# Tuning a minibinder against ribosomal protein uL24

The target is large ribosomal subunit protein uL24.

Target sequence: MAKIKKGDLVQVITGAKAERGGDRGKQGKVLRVFPDTNRVLVEGINRVTKHTKVGQSQRGTKTGGIEVVEASIHISNVALVDPSTKKPTRVGFRTETVERNGKKREVRVRVAKSSGKDI

Starting binder sequence: RRRLRRLLEELERAVERGEEDDARLYRMIERIIEEARGDPEIRALMRRMQAVLEAGEEDEELDYWDYIDEAMEILNQ

In silico complex, binder last:
């Protein structure tokens, strides 16, 4: 799978459909990447309810807060979206040669196979 | 110093072939950081490379080469 970068548009391709309360089919921007675990944080995706307990009352009074936050998802659950077509796309590569520190290095540029445009 | 060089060469090869598994790259960098306990300059360069991975922005491969090349220069002194 092609590397996913911050700012990419992705679509969720796994899980329950959006009409049944899941995220499959939803698109969002990648807000953050977690390279150590191959996970990403996607805007508006995988929102979970966080319950925070703030101490225990001696009287057993219930305390805490409720917060809705995006949780990370593994990159295998998303597909890159071609920004020109707004549809998920397979990704190809082209190479560019750059010179650095007296050496020629090849870098890979992602290309959307649906439009032939760089991502 | 021989083990540290080997690990850096492995990282160099992974970047040259366009390794797409960020978790693998991250773990390779962590092993180098652990091995370079006596070399704070190499450790700092590798942590900067980790920061580039975590930023996830364009042109990151050029930044990788800057850090790898400088680390190898230090090792060859």
């Amino acid at each position: 799978m092609a590397k996913i970068k911050k700012g990419d548009l992705v679509q969720v391709i796994t899980g329950a459909k959006a009409e049944r309360g899941g995220d499959r089919g939803k698109q969002g921007k990648v807000l953050r990447v977690f390279p150590d675990t191959n996970r990403v944080l996607v805007e508006g995706i995988n929102r979970v309810t966080k319950h925070t307990k703030v101490g225990q009352s001696q009287r057993g009074t219930k305390t805490g807060g409720i917060e809705v936050v995006e949780a990370s998802i593994h990159i295998s659950n998303v597909a890159l979206v071609d920004p020109s077509t707004k549809k998920p796309t397979r990704v190809g590569f082209r190479t560019e040669t750059v010179e650095r520190n007296g050496k020629k290095r090849e870098v890979r540029v992602r290309v959307a196979k649906s439009s032939g445009k760089d991502i | 110093r021989r083990r540290l060089r080997r690990l850096l060469e492995e990282l160099e090869r992974a970047v040259e072939r366009g390794e797409e598994d960020d978790a693998r790259l991250y773990r390779m960098i962590e092993r180098i950081i652990e091995e370079a306990r006596g070399d704070p300059e190499i450790r700092a360069l590798m942590r900067r490379m980790q920061a580039v991975l975590e930023a996830g922005e364009e042109d990151e491969e050029l930044d990788y080469w800057d850090y790898i090349d400088e680390a190898m220069e230090i090792l060859n002194q």

All structures and outcomes described here are computed predictions, and none has been checked by experiment.

## Step 1: W65Y

Scoring W65Y suggests better predicted binding to the target. On binder helix 4, W65 lies against target R105. Tyrosine keeps that contact and adds a hydrogen bond to the backbone of target E106. The likely advantage is that its ring still suits the arginine while its hydroxyl reaches a polar partner. W65Y is carried forward.

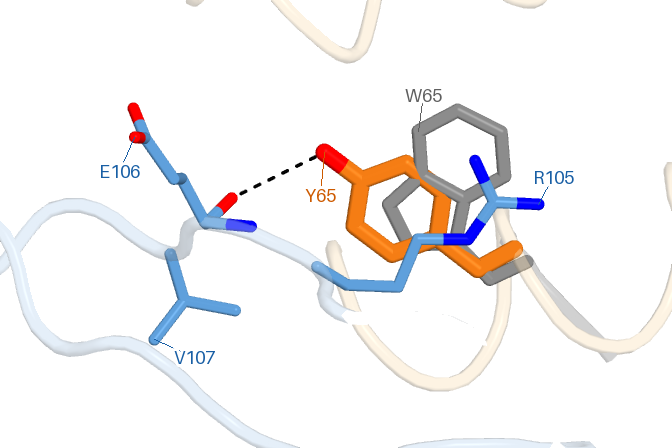
W65Y with target R105, E106 and V107, showing the old side chain in gray, the new one in orange and target residues in blue. In every panel, a dashed line is a polar contact in that particular model; some don't hold up in repeat predictions, and the text doesn't count them.

## Step 2: E12Q, E20H and E61L

Predicted binding strength for the E12Q/E20H/E61L variant seems far lower than for the best design so far. On the binder, Q12 gives up helix 1's glutamate salt bridge from this position to target R105, and loop residue 20 leaves target F93 and only grazes target M1. Binder L61 still meets target V107 but loses the hydrogen bond to the backbone of target R108. Any of these losses could contribute, and the set is dropped.

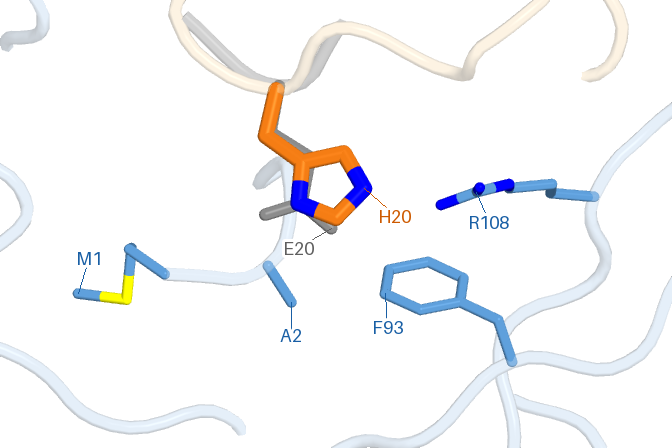
E20H with target M1, A2, F93 and R108.

## Step 3: E61V and D69Q

With E61V and D69Q, the modelled complex seems much more loosely bound. On binder helix 4, V61 rests against target M1 and V107 but lets go of R108. Binder D69 hydrogen-bonds to target N101 and pairs with K103 and R105, whereas neutral Q69 hardly reaches R105. Binder E12, E16 and E60 also lose salt bridges, although D63 gains one. Weaker charge pairing is a plausible cause, and neither replacement is kept.

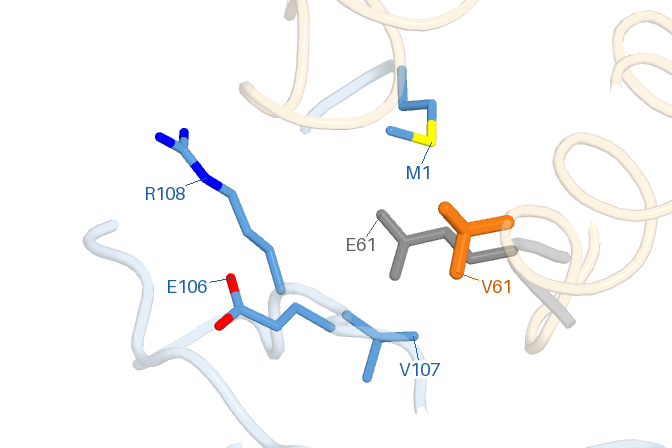
E61V with target M1, E106, V107 and R108.

## Step 4: A23Q, E58Y and D69Y

With A23Q, E58Y and D69Y, the binder is predicted to bind much less avidly. No reliable bound arrangement emerges, so only the old contacts offer clues. Binder A23, on helix 2, uses its backbone to hydrogen-bond to target P35 and N38, and a longer side chain might obstruct that close approach. D69Y removes a charge that pairs with target K103 and R105, while binder E58 has little contact to lose. All three are discarded.

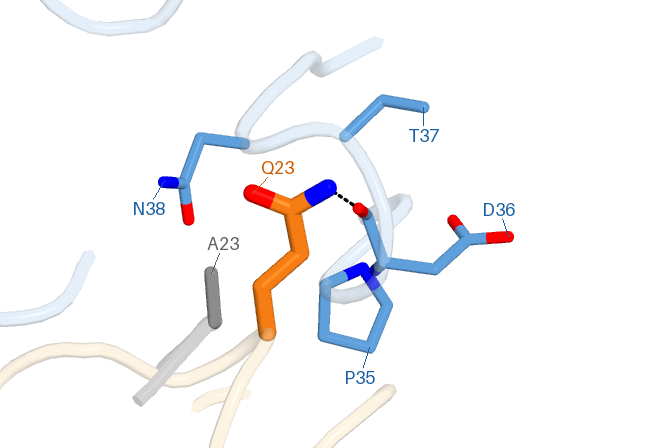
A23Q with target P35, D36, T37 and N38.

## Step 5: D66F and D69E

For the D66F/D69E variant, predicted binding deteriorates sharply. On helix 4, binder D66 forms a salt bridge with target R100 and a hydrogen bond to N101, but phenylalanine finds no lasting partner. Binder E69 preserves the bridges to target K103 and R105, yet also loses N101. This polar patch appears to suit the two short aspartates, though their roles cannot be separated here. Both aspartates stay.

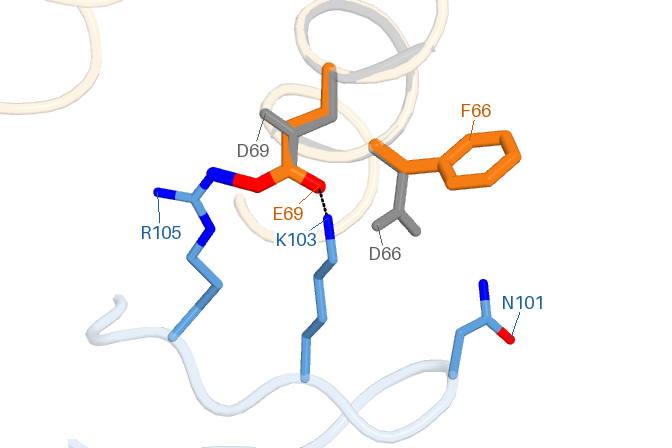
D69E and D66F with target N101, K103 and R105, the old binder superimposed on the new pose.

## Step 6: R17M, L53I and E58Q

After R17M, L53I and E58Q, the binder is expected to show a large loss in affinity relative to the best design so far. Beforehand, the backbone of binder R17 bonds to target R108, binder L53 on helix 3 sits against target P35, and binder E58 skims target K5 and I119. The variant cannot be placed on the target with confidence, so the cause is unclear, and it is set aside.

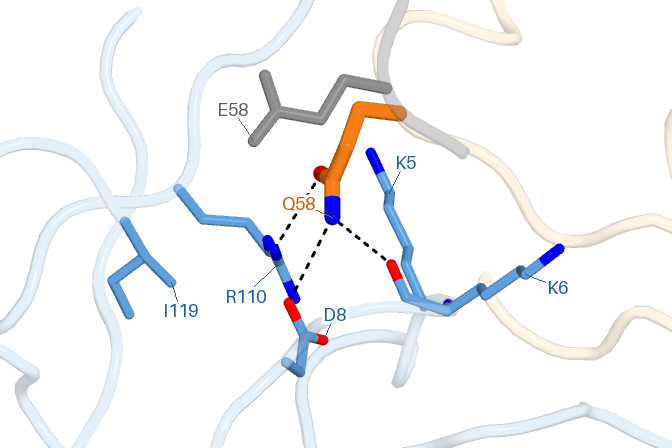
E58Q with target K5, K6, D8, R110 and I119.

## Step 7: E61Q, Y67R and N76D

Scoring E61Q, Y67R and N76D suggests essentially unchanged predicted binding. Binder Q61 retains the contact with target V107 and the hydrogen bond to the R108 backbone, and now leans on R108 too. An amide therefore seems able to stand in for the acid. Binder positions 67 and 76, further along helix 4, make no consistent target contact before or after. The best design so far stands.

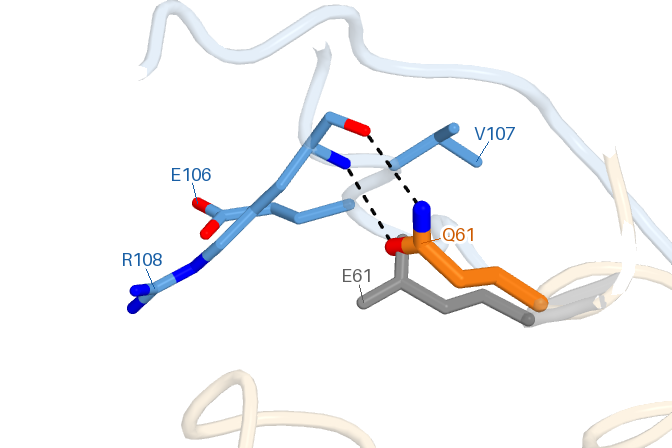
E61Q with target E106, V107 and R108.

## Step 8: L25F and E61Q

Predicted binding strength for the L25F/E61Q variant seems higher than for the best design so far. On binder helix 2, L25 has no stable target contact, but the larger F25 reaches target M1, and aromatic rings generally pair well with methionine. Binder Q61 also meets M1 while holding target V107 and the R108 backbone.

Binder E19 and D22 gain contacts with target M1 and A2, respectively, as binder D22 and E60 lose salt bridges to target K3. Better coverage of the target's N-terminus may outweigh those losses. Both replacements are carried forward, with neither isolated as the cause.

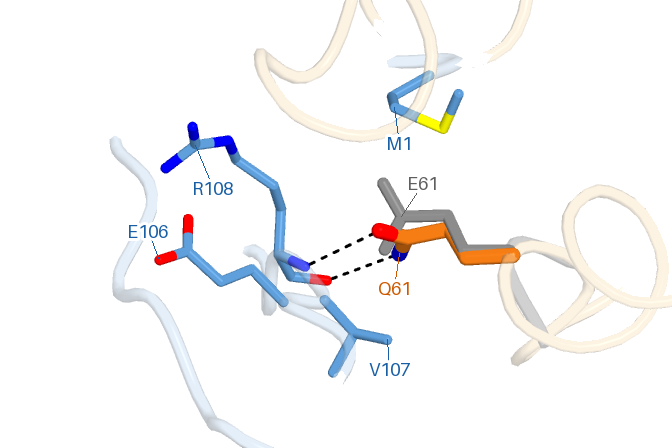
E61Q with target M1, E106, V107 and R108.

## Step 9: A23L and L62Y

With A23L and L62Y, the modelled complex seems far more loosely bound, and its geometry is uncertain. Binder A23 sits where the backbone bonds to target P35 and N38, while binder L62, on helix 4, fits against target V98, R100 and V107. Both replacements add bulk at close contacts, so crowding at either site is a reasonable guess. Neither is retained.

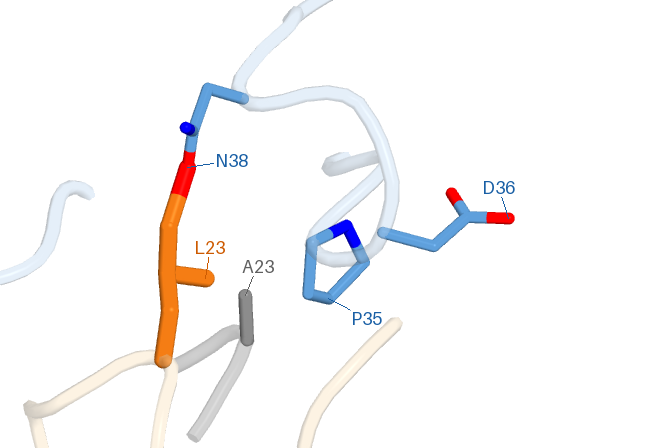
A23L with target P35, D36 and N38.

## Step 10: D22S and F25Y

With D22S and F25Y, predictions suggest the binder may well bind less avidly. On binder helix 2, the shorter S22 keeps target P35 but loses A2, and Y25 only brushes target M1. Binder L62 also slips off target V98. The added hydroxyl may suit the nonpolar methionine contact poorly, though the serine could matter as much. The pair is dropped.

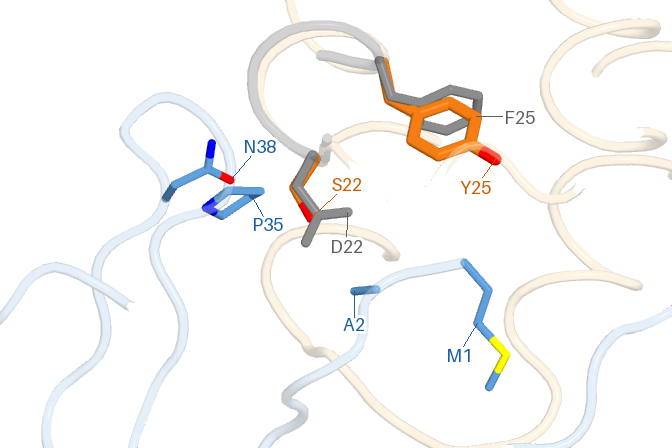
D22S and F25Y with target M1, A2, P35 and N38.

## Step 11: E57I and L62V

For the E57I/L62V variant, computed binding deteriorates greatly. Binder loop position 57 is marginal to the interface with either side chain. Binder L62 spans target V98, R100 and V107, whereas the shorter valine reaches only R100. Lost hydrophobic contact is the more visible explanation, but E57I cannot be excluded. Neither replacement goes forward.

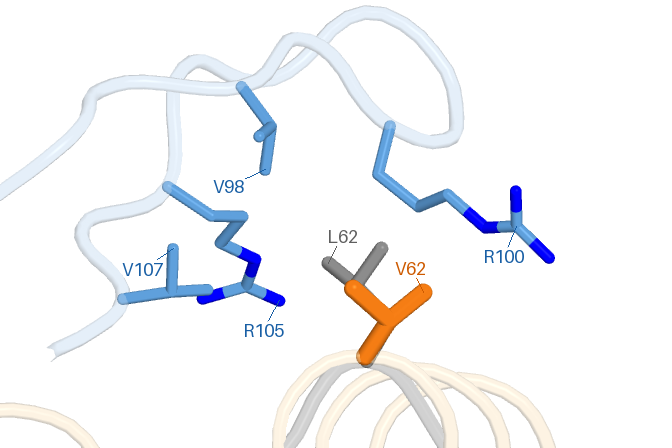
L62V with target V98, R100, R105 and V107.

## Step 12: I74L

After I74L, the binder is expected to show roughly the same affinity as the best design so far. Neither side chain at this helix 4 position stays in touch with the target, which fits a neutral swap between similar residues. A backbone hydrogen bond between binder E19 and target M1 disappears at no evident cost. The design is left as it is.

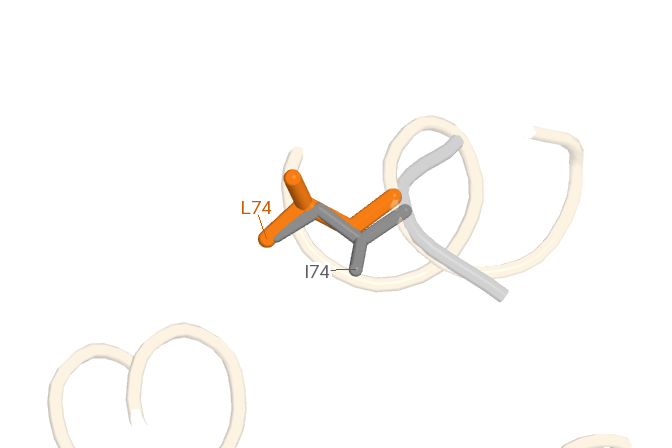
I74L, with no target residue near enough to draw.

## Step 13: E20D and Q61Y

Scoring E20D and Q61Y suggests little change in predicted binding. Binder residue 20 trades its contact with target F93 for a salt bridge to target K3. Binder Y61 lacks the hydrogen bond to the target R108 backbone but lies against M1, V107 and R108. Elsewhere, binder D22 and Y65 gain contacts while binder L62 loses target V98 and V107. Gains and losses may cancel, so that hydrogen bond looks replaceable. The pair is not adopted.

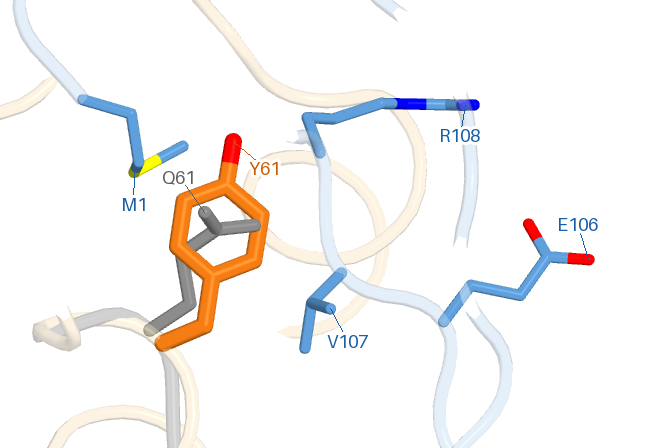
Q61Y with target M1, E106, V107 and R108.

## Step 14: E16D and E57D

Predicted binding strength for the E16D/E57D variant seems lower than for the best design so far. Both replacements keep the charge and shorten the side chain. On helix 1, binder residue 16 loses its backbone hydrogen bond to target R108, while binder residue 57 stays at the fringe of target K5 and K6. Binder E20 also leaves target F93, and binder Y65 loses its bond to target E106, hinting at a small shift in seating. Both glutamates remain.

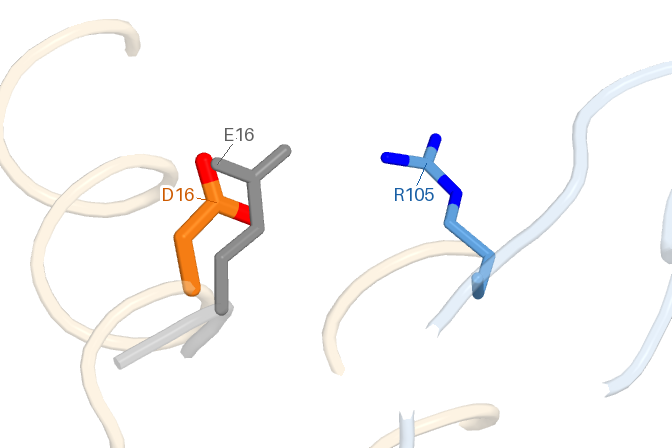
E16D with target R105.

## Step 15: I32A, Q50R and I74L

With I32A, Q50R and I74L, the modelled complex seems more tightly bound. The contacts do not explain why. These positions, on binder helices 2, 3 and 4, have no persistent target partners before or after, and binder E19, E54 and Q61 even lose contacts. Since I74L alone is neutral in step 12, the gain presumably involves I32A or Q50R, perhaps through how the helices settle together. All three are carried forward.

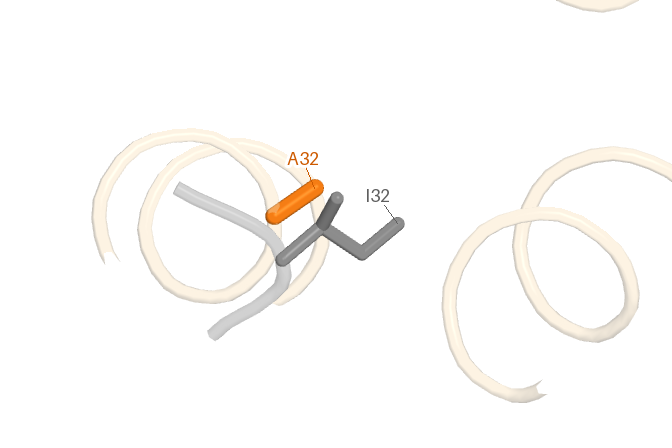
I32A, with no target residue near enough to draw.

## Step 16: E16F, A55D and E57D

With E16F, A55D and E57D, predictions suggest the binder may well bind less avidly. Binder F16 keeps the backbone hydrogen bond to target R108 and rests on target E106, but cannot form glutamate's salt bridge to target R105. Binder positions 55 and 57 remain peripheral, while neighbouring E58 loses its contacts with target K5 and R110, along with an unfavorable approach to target D8. Lost charge pairing may be responsible, and the set is discarded.

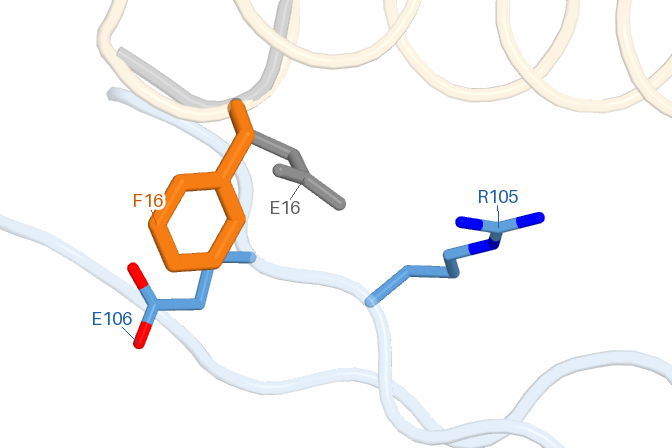
E16F with target R105 and E106.

## The resulting design

The best design overall comes from step 15 and carries L25F, I32A, Q50R, E61Q, W65Y and I74L. It is predicted to bind far better than the starting design, and its interface is modelled with confidence.

Final binder sequence: RRRLRRLLEELERAVERGEEDDARFYRMIERAIEEARGDPEIRALMRRMRAVLEAGEEDEQLDYYDYIDEAMELLNQ

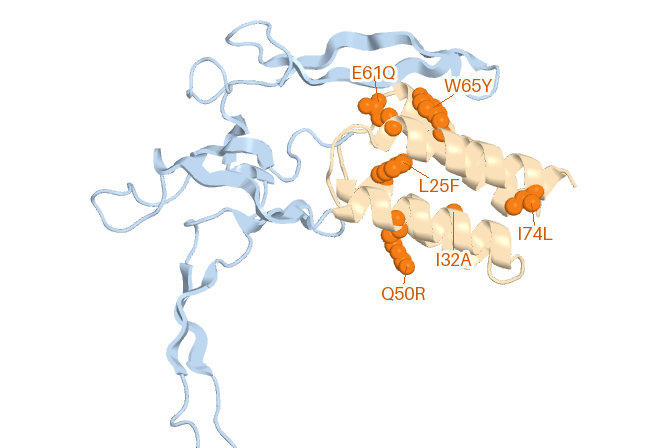
The whole final complex, with the target in pale blue, the binder in pale orange and side chains that differ from the start as orange spheres.

## What this target wants from a binder

The predictions favor acidic side chains facing the target's basic residues R100, K103 and R105. Binder E12, E16, D66 and D69 supply them, and the two aspartates also hydrogen-bond to target N101. At binder position 65, tyrosine is preferred to tryptophan, the only gain traced to a single replacement.

For packing, the favored binder has leucine at 62 against target R100 and V107, and phenylalanine at 25 against target M1. Binder position 61 seems to need a side chain that engages both target V107 and R108, as glutamine, glutamate and tyrosine do. Binder D22, Y26 and L53 gather around target P35, where a small alanine at binder position 23 appears to suit the close backbone hydrogen bonds.

The predictions disfavor variants that remove those acids, enlarge binder residue 23, resize binder L62, add a hydroxyl to binder F25, or put leucine or valine at binder position 61. Even swaps between aspartate and glutamate at binder positions 16, 57 and 69 occur only in variants predicted to bind less well. These cautions all come from combined replacements, so they mark likely sensitive positions without proving any one responsible.